The target was a nuclear transport factor 2 family protein from Nocardia: MRFSKTPAIAMLALIALITASCARNNADGAPQLSDHDQIAALVPRLGTALDERNIDQLRVICTDDITVETPGGRSVGHDAVIAQANRIHTSGQQTQHVLTDIVVDLQRDRAEVRANSTATFVLANSSTTPATPLFRVGEIYRFRAARTDHGWRLSRVASTPVWGEGTLPPTITRR

The starting design was a 71-residue minibinder: MSRFRLSSSDASLVLYVAGGYHPADPEAQEELDRLAARARDNESALEALIDFFEEHGLDGAAEFLREIRRR

Folding the sequences together gives this model.
């Protein structure tokens, strides 16, 4: 029994043609993302920065004058926002943010964005499986985005918790 | 049954907000923990928790807890 190479070659050629067509839509050598898609991508980038404790990424995801209003507190500006995120996302905790249902209302150089978030908190016991969730919170996030010299960035983040389940893991003061 | 009791979800959200604040003063930490633990079944404890957050300059948290109370 022998697998024909002809179908595999034809399939690879079709994939290459589709990829080449997408590349031709790139007029400026930049990624082929529309403004809508660039703005929407900021939302999971925020969640990833928090979950991977890459908090300095907030300096490139957010504007200099970012305002944040969440259950963790209220902050204005990069340094304050990073300090707030570090107080919540300690080395003793692991989080997973699932951000979905992203709706972008684009108006030239500004956008209003909403998303659903489920954040799961576990003790940081090194990615051994299975980790047991200690706390979950469902939230509605609302964002403002602005076009800057460095691309689209978040200028406002607000969240409204909808539901909670479980017990929040210990803070850094408890080690 | 008392006339005041937060839902399980709302009680969890109160604990979520309380868990986000880390006062340096151990007596403040004990007061926060006591008020948050009692807030499910005790409206005066929830009111005191709201006042606690305002007193510590956390007006956003206080306003969120007022919205929980209104539910």
């Amino acid at each position: 029994m022998r697998f024909s190479k002809t179908p595999a070659i034809a399939m690879l050629a079709l994939i290459a043609l589709i990829t080449a067509s997408c590349a031709r839509n790139n007029a400026d050598g930049a990624p082929q993302l529309s403004d809508h898609d660039q703005i929407a991508a900021l939302v999971p980038r925020l969640g990833t920065a928090l979950d991977e404790r890459n908090i300095d990424q907030l300096r490139v995801i957010c504007t200099d004058d970012i305002t944040v209003e969440t259950p963790g507190g209220r902050s204005v500006g990069h340094d304050a926002v990073i300090a707030q995120a570090n107080r919540i996302h300690t080395s003793g905790q692991q989080t997973q943010h699932v951000l979905t249902d992203i709706v972008v209302d684009l108006q030239r150089d500004r956008a209003e964005v909403r998303a659903n978030s489920t954040a799961t908190f576990v003790l940081a016991n090194s990615s051994t499986t299975p980790a047991t969730p200690l706390f979950r919170v469902g939230e509605i996030y609302r964002f403002r985005a602005a076009r800057t010299d460095h691309g689209w960035r978040l200028s406002r983040v607000a969240s409204t918790p909808v539901w909670g389940e479980g017990t929040l893991p210990p803070t850094i003061t408890r080690r | 049954m008392s006339r005041f009791r937060l839902s399980s979800s709302d009680a969890s959200l109160v604990l979520y907000v309380a868990g986000g604040y880390h006062p340096a003063d151990p007596e403040a930490q004990e007061e926060l923990d006591r008020l948050a633990a009692r807030a499910r079944d005790n409206e005066s404890a929830l009111e005191a928790l709201i006042d606690f957050f305002e007193e510590h300059g956390l007006d956003g948290a206080a306003e969120f807890l007022r919205e929980i109370r209104r539910r």

Structures and outcomes alike were computed, and no binding was measured.

The site comprised target strands and adjoining loops. From the binder's first helix, Tyr16 lay against target Phe121, Phe135, Val137, Pro161 and Leu168 and hydrogen-bonded to Glu139. Binder Ser9, Ser12 and Leu13 gathered around target Gly164, with Leu13 also touching Trp163. Binder Val17 met target Pro71, and Phe64, in the binder's fourth helix, met target Pro161. Each variant was compared with the parent, the best design up to that point.

Set against the parent, the variant combining Leu13 to Ile, Tyr16 to Thr and Phe64 to Trp was far inferior in predicted binding. It could not be placed reliably on the target. Threonine was probably too short to cover the tyrosine's hydrophobic patch, although any of the swaps could have contributed.

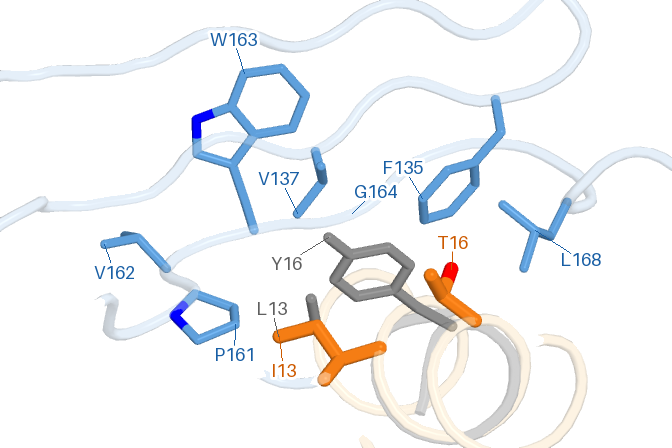
Tyr16 to Thr and Leu13 to Ile are overlaid on the parent's pose near target Phe135, Val137 and Trp163, with old side chains gray, new ones orange and target residues blue. Here and below, any dashes link polar atoms that lie close in one sampled model; some don't hold up in repeat predictions, and the text doesn't count them.

The variant with Ser12 to Val, Leu13 to Phe and Tyr16 to Met was modelled as a far worse binder than the parent. No dependable pose emerged. Methionine kept hydrophobic character but lacked the ring and the hydroxyl that had bonded to target Glu139, one possible cause among the three changes.

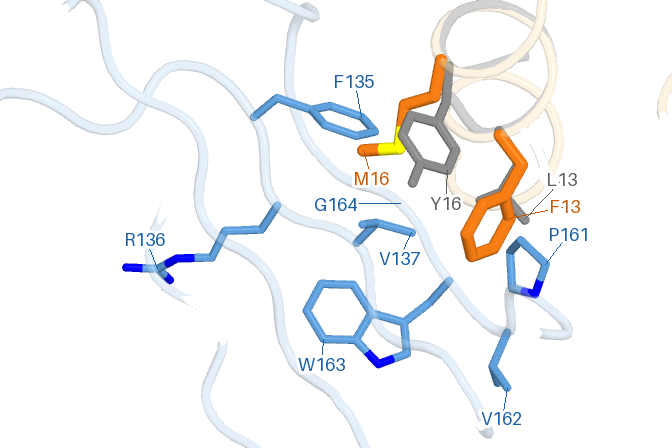
Tyr16 to Met and Leu13 to Phe are overlaid on the parent's pose near target Phe135, Pro161 and Trp163.

When Ser12 to Pro and Phe64 to Leu were applied, binding was expected to persist about unchanged, and the parent was kept. Pro12 still touched target Phe135 and Gly164 and added Glu165, while Leu64 still reached target Pro161. Binder Ser9 lost its hydrogen bond to the target Gly164 backbone, apparently at little net cost.

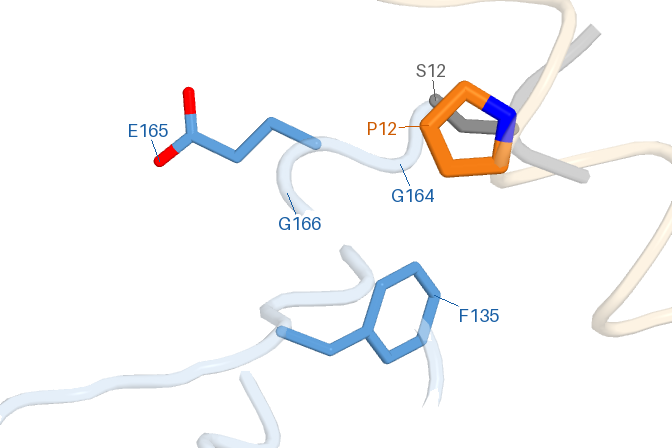
Ser12 to Pro is shown beside target Phe135, Gly164 and Glu165.

With Ser12 to Glu, Leu13 to Ile and Val17 to His, the modelled association deteriorated sharply. The binder's placement was too uncertain to assign contacts. Larger polar groups may have suited target Phe135 and Pro71 poorly, or the branching of isoleucine may have disturbed the fit against target Trp163.

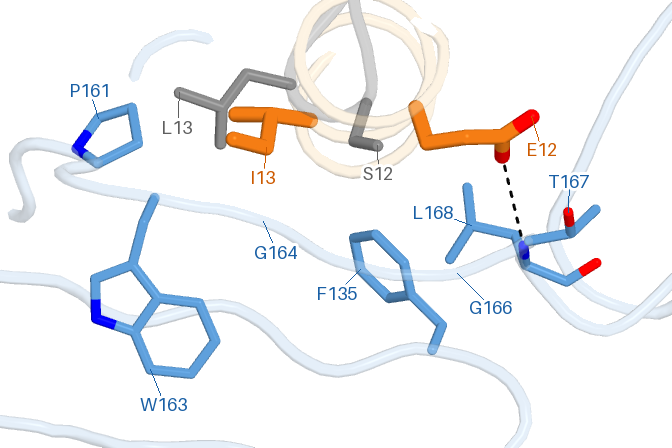
Leu13 to Ile and Ser12 to Glu are shown near target Phe135, Trp163 and Gly164.

All told, the variant pairing Leu13 to Ile with Tyr16 to Glu was predicted to bind far more weakly. It too lacked a reliable pose. In the parent's arrangement, glutamate would have put a negative charge on a hydrophobic patch beside target Glu139, a plausible penalty that could not be separated from the isoleucine's effect.

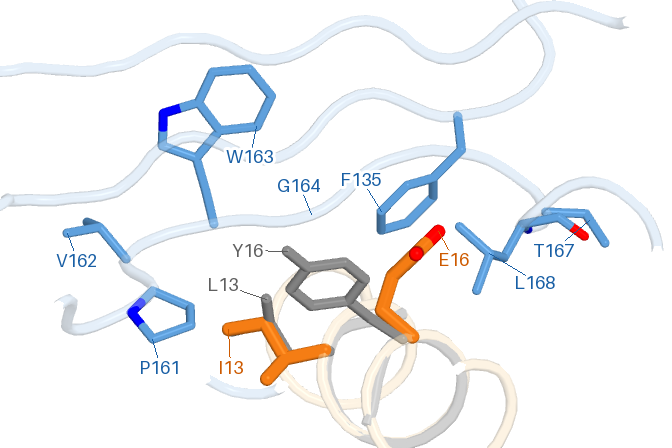
Tyr16 to Glu and Leu13 to Ile are overlaid on the parent's pose near target Phe135, Trp163 and Leu168.

In silico, Leu58 to Val raised affinity greatly, and this variant became the parent. Leu58, in a binder loop, had made no consistent target contact, whereas valine rested on target Gly72. The compact side chain may have let the binder settle closer to that target loop. In keeping with this, target Pro71 now met binder Phe64 and shared a backbone hydrogen bond with binder Ala61.

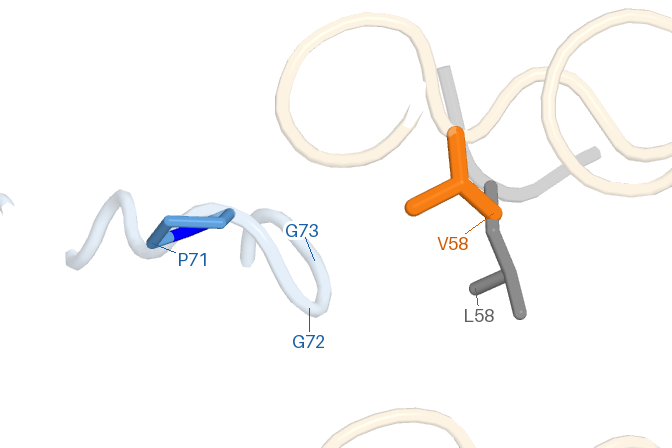
Leu58 to Val is shown beside target Pro71, Gly72 and Gly73.

Compared with the new parent, the variant carrying Ser9 to Thr and Ala61 to Met was far inferior in computed binding. Thr9 touched target Glu165 and bonded to the backbone of Gly166 instead of Gly164. In the fourth helix, Met61 lay against target Pro71 without the backbone hydrogen bond. The pose shifted, bringing binder Ser12 to target Thr167 and Leu168 and parting binder Leu13 from target Trp163. The added bulk may have displaced the helices.

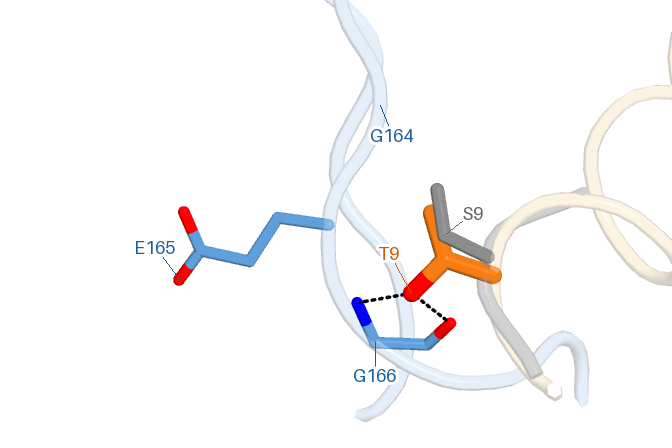
Ser9 to Thr is shown near target Gly164, Glu165 and Gly166, with the parent overlaid on the new pose.

The Phe64 to Val variant was predicted to be a worse binder than the parent. Valine retained the contacts with target Pro71 and Pro161, so no lost partner explained the decline. It probably covered the proline rings less fully than an aromatic face did.

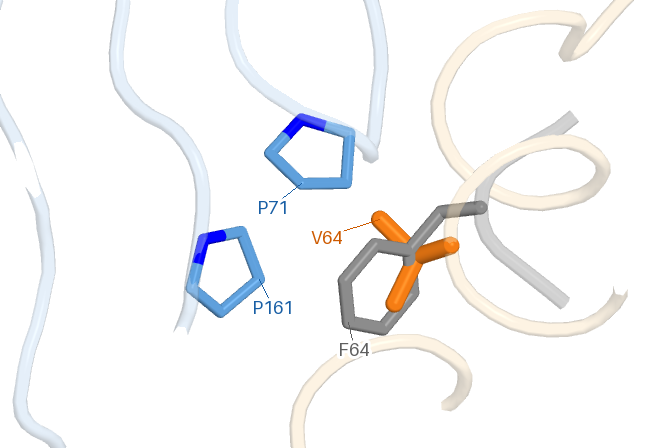
Phe64 to Val is shown with target Pro71 and Pro161.

When Phe64 to Leu was applied, binding was expected to weaken. Leucine likewise reached both target prolines, again suggesting that this parent preferred the ring. The same swap had been tolerated alongside Pro12 in the starting design, where position 64 touched only target Pro161.

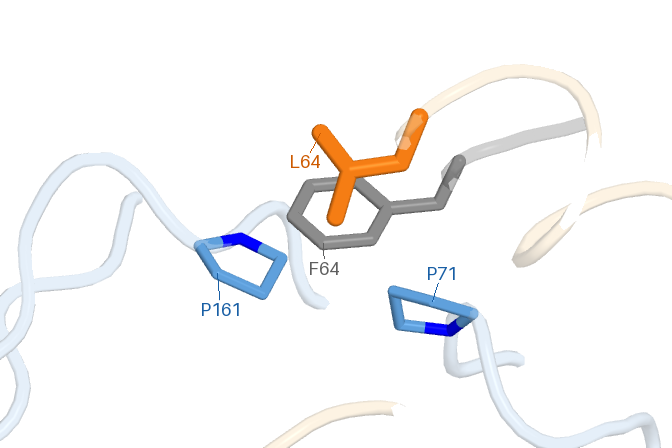
Phe64 to Leu is shown with target Pro71 and Pro161.

With Tyr16 to Val and Gly20 to His, the predicted association deteriorated markedly. Val16 kept target Phe135, Val137 and Pro161 but lost Phe121 and the Glu139 hydrogen bond. Further along the first helix, where glycine had only grazed target Gly72, His20 lay against it and hydrogen-bonded to target Thr70. These gains seemingly could not offset the missing tyrosine.

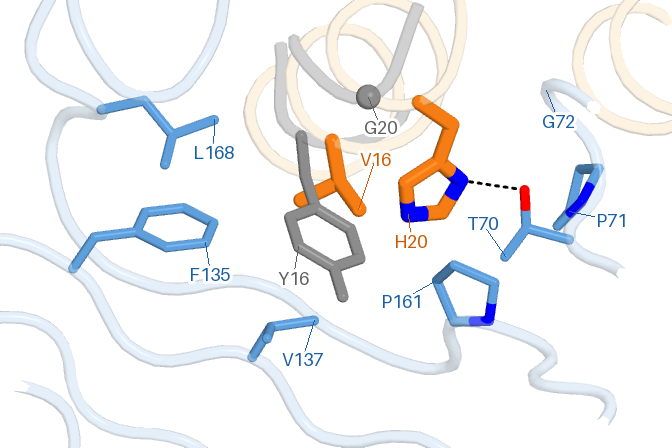
Tyr16 to Val and Gly20 to His are shown near target Thr70, Gly72, Phe135 and Val137.

Overall, the variant with Leu13 to Met and Tyr16 to Glu was computed to bind far more weakly. No trustworthy pose remained to show whether Met13 could replace leucine along target Val162 to Gly164. Glu16 had now fared badly with two different residues at position 13, pointing toward the tyrosine swap without isolating it.

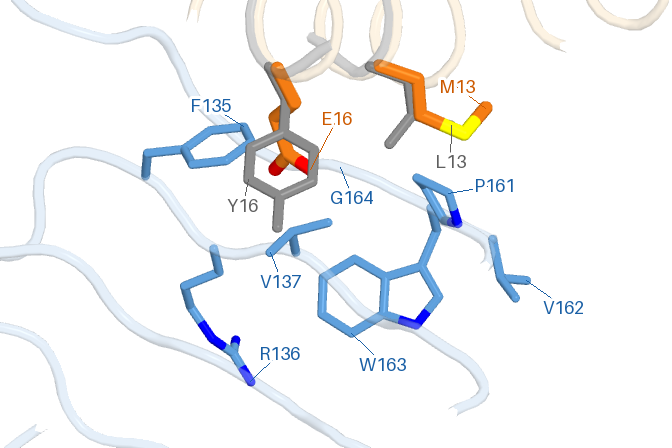
Tyr16 to Glu and Leu13 to Met are overlaid on the parent's pose near target Phe135, Val137 and Trp163.

In silico, Tyr16 to Met together with Asp33 to Met lowered affinity greatly. The complex could not be modelled with confidence. Asp33, in the binder's second helix, had only brushed target Thr173, so removal of the tyrosine's ring and hydroxyl was the likelier cause.

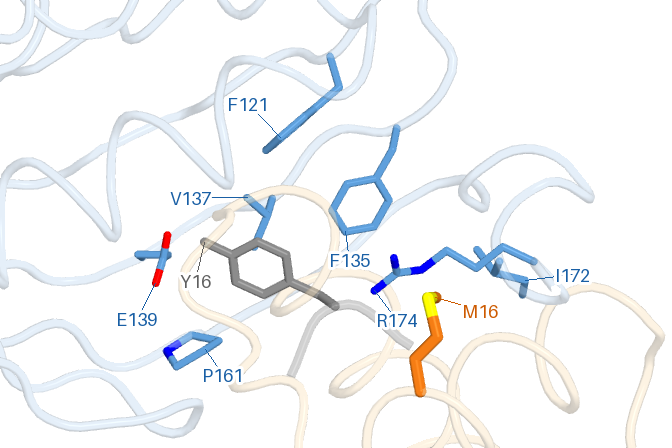
Tyr16 to Met is overlaid on the parent's pose near target Phe121, Phe135, Val137 and Glu139.

Set against the parent, the variant combining Gly20 to Gln, Gly60 to Val and Phe64 to Val was superior in predicted binding, and all three swaps were carried forward. Both glycines had scarcely reached the target. Gln20 now met target Pro71 and Ile88, and Val60, in the fourth helix, covered target Glu69, Thr70 and Pro71. Val64 kept only target Pro161, binder Val58 left target Gly72, and binder Ala61 lost its backbone hydrogen bond. Since Phe64 to Val alone had been unfavorable, the gain probably came from one or both glycine replacements.

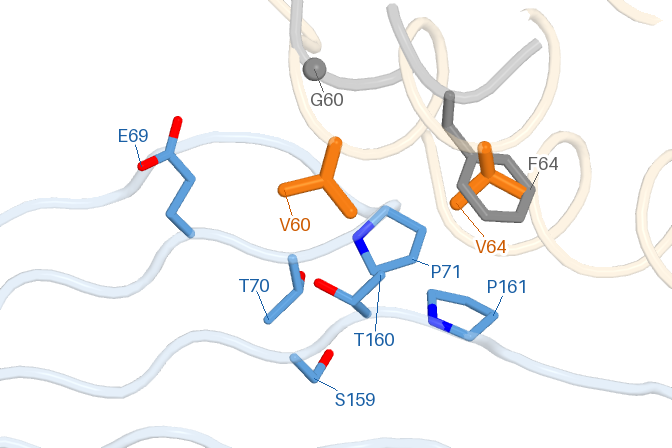
Gly60 to Val and Phe64 to Val are shown near target Glu69, Thr70, Pro71 and Pro161.

The variant with Gly19 to Ser and Asp59 to Arg was modelled as a better binder than the parent and replaced it. In the first helix, Ser19 rested on target Ile172, where glycine had merely skimmed target Arg174. In the fourth helix, Asp59 had sat close to the like-charged target Glu69, whereas arginine formed a salt bridge with it. Turning repulsion into attraction plausibly helped despite nearby target Arg156, although neither swap was tested alone.

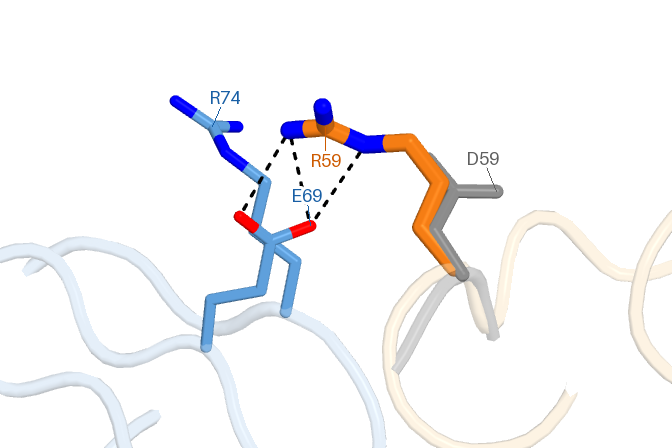
Asp59 to Arg is shown with target Glu69 and Arg74.

When His22 to Glu was applied, binding was expected to stay about level, and the parent was retained. In a binder loop, His22 had touched target Arg87, Ile88 and Arg175 and bonded to the Arg175 backbone. Glutamate kept only Arg87 but formed a salt bridge with it, apparently an even trade.

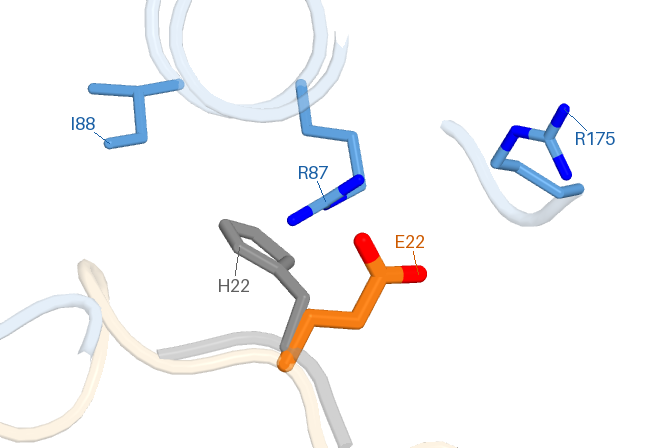
His22 to Glu is shown with target Arg87, Ile88 and Arg175.

With Ala61 to Met, the computed association deteriorated severely. Methionine pressed on target Pro71, which alanine had only grazed, but binder Val17 lost that proline and binder Arg59 lost its salt bridge to target Glu69. The long side chain probably crowded this part of the interface, consistent with the earlier Met61 variant.

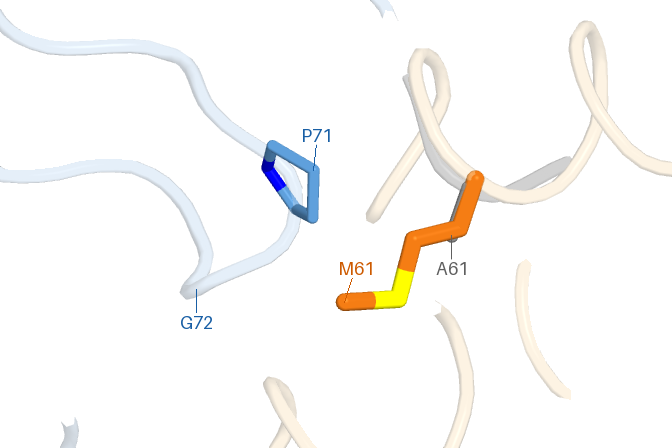
Ala61 to Met is shown beside target Pro71 and Gly72.

All told, the variant with Ser12 to Ala and Arg40 to Ala was predicted to bind much as the parent did, and it was not adopted. Ala12 stayed against target Gly164 without serine's hydrogen bond to the Gly166 backbone, and binder Tyr16 lost target Leu168, suggesting that both contacts were dispensable. Position 40, in the second helix, had no lasting target contact in either form.

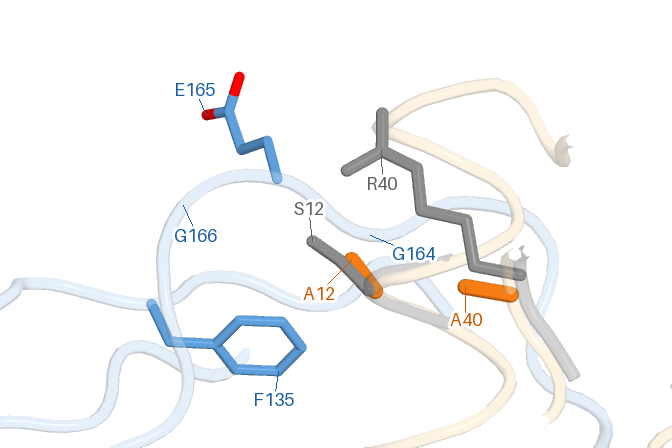
Ser12 to Ala and Arg40 to Ala are shown with target Phe135, Gly164 and Gly166.

The best design carried Gly19 to Ser, Gly20 to Gln, Leu58 to Val, Asp59 to Arg, Gly60 to Val and Phe64 to Val. It had a confidently modelled interface and was predicted to bind far better than the starting design.

Its sequence was: MSRFRLSSSDASLVLYVASQYHPADPEAQEELDRLAARARDNESALEALIDFFEEHGVRVAAEVLREIRRR

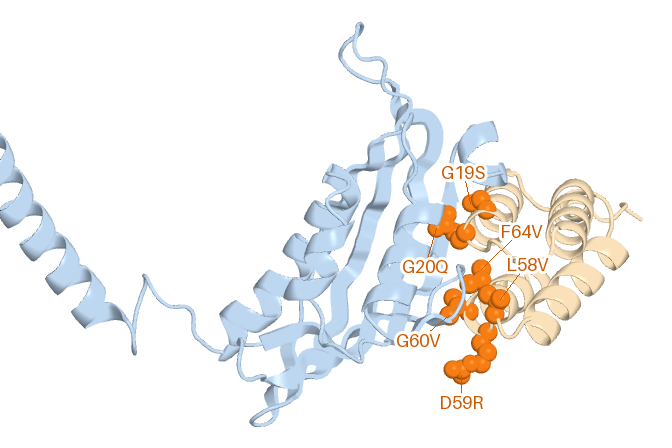
The final complex is shown with the target pale blue, the binder pale orange and the side chains that differ from the start as orange spheres.

The predictions favored a binder anchored by Tyr16, with its ring on the target's hydrophobic strands and its hydroxyl at target Glu139, supported by Leu13 against target Trp163 and Val17 against target Pro71. Every variant that replaced any of these three fared far worse, although none changed one alone. Around target Glu69 to Gly72, the models preferred compact Val58 and, within combined swaps, positively charged Arg59, hydrophobic Val60 and Gln20, with Ser19 reaching target Ile172. Binder positions 12 and 22 tolerated some change. At position 64, phenylalanine outperformed smaller hydrophobic residues in single swaps, even though the best design carried valine. The predictions argued chiefly against losing Tyr16, adding bulk at Ala61 and, more tentatively, facing target Glu69 with a negative charge.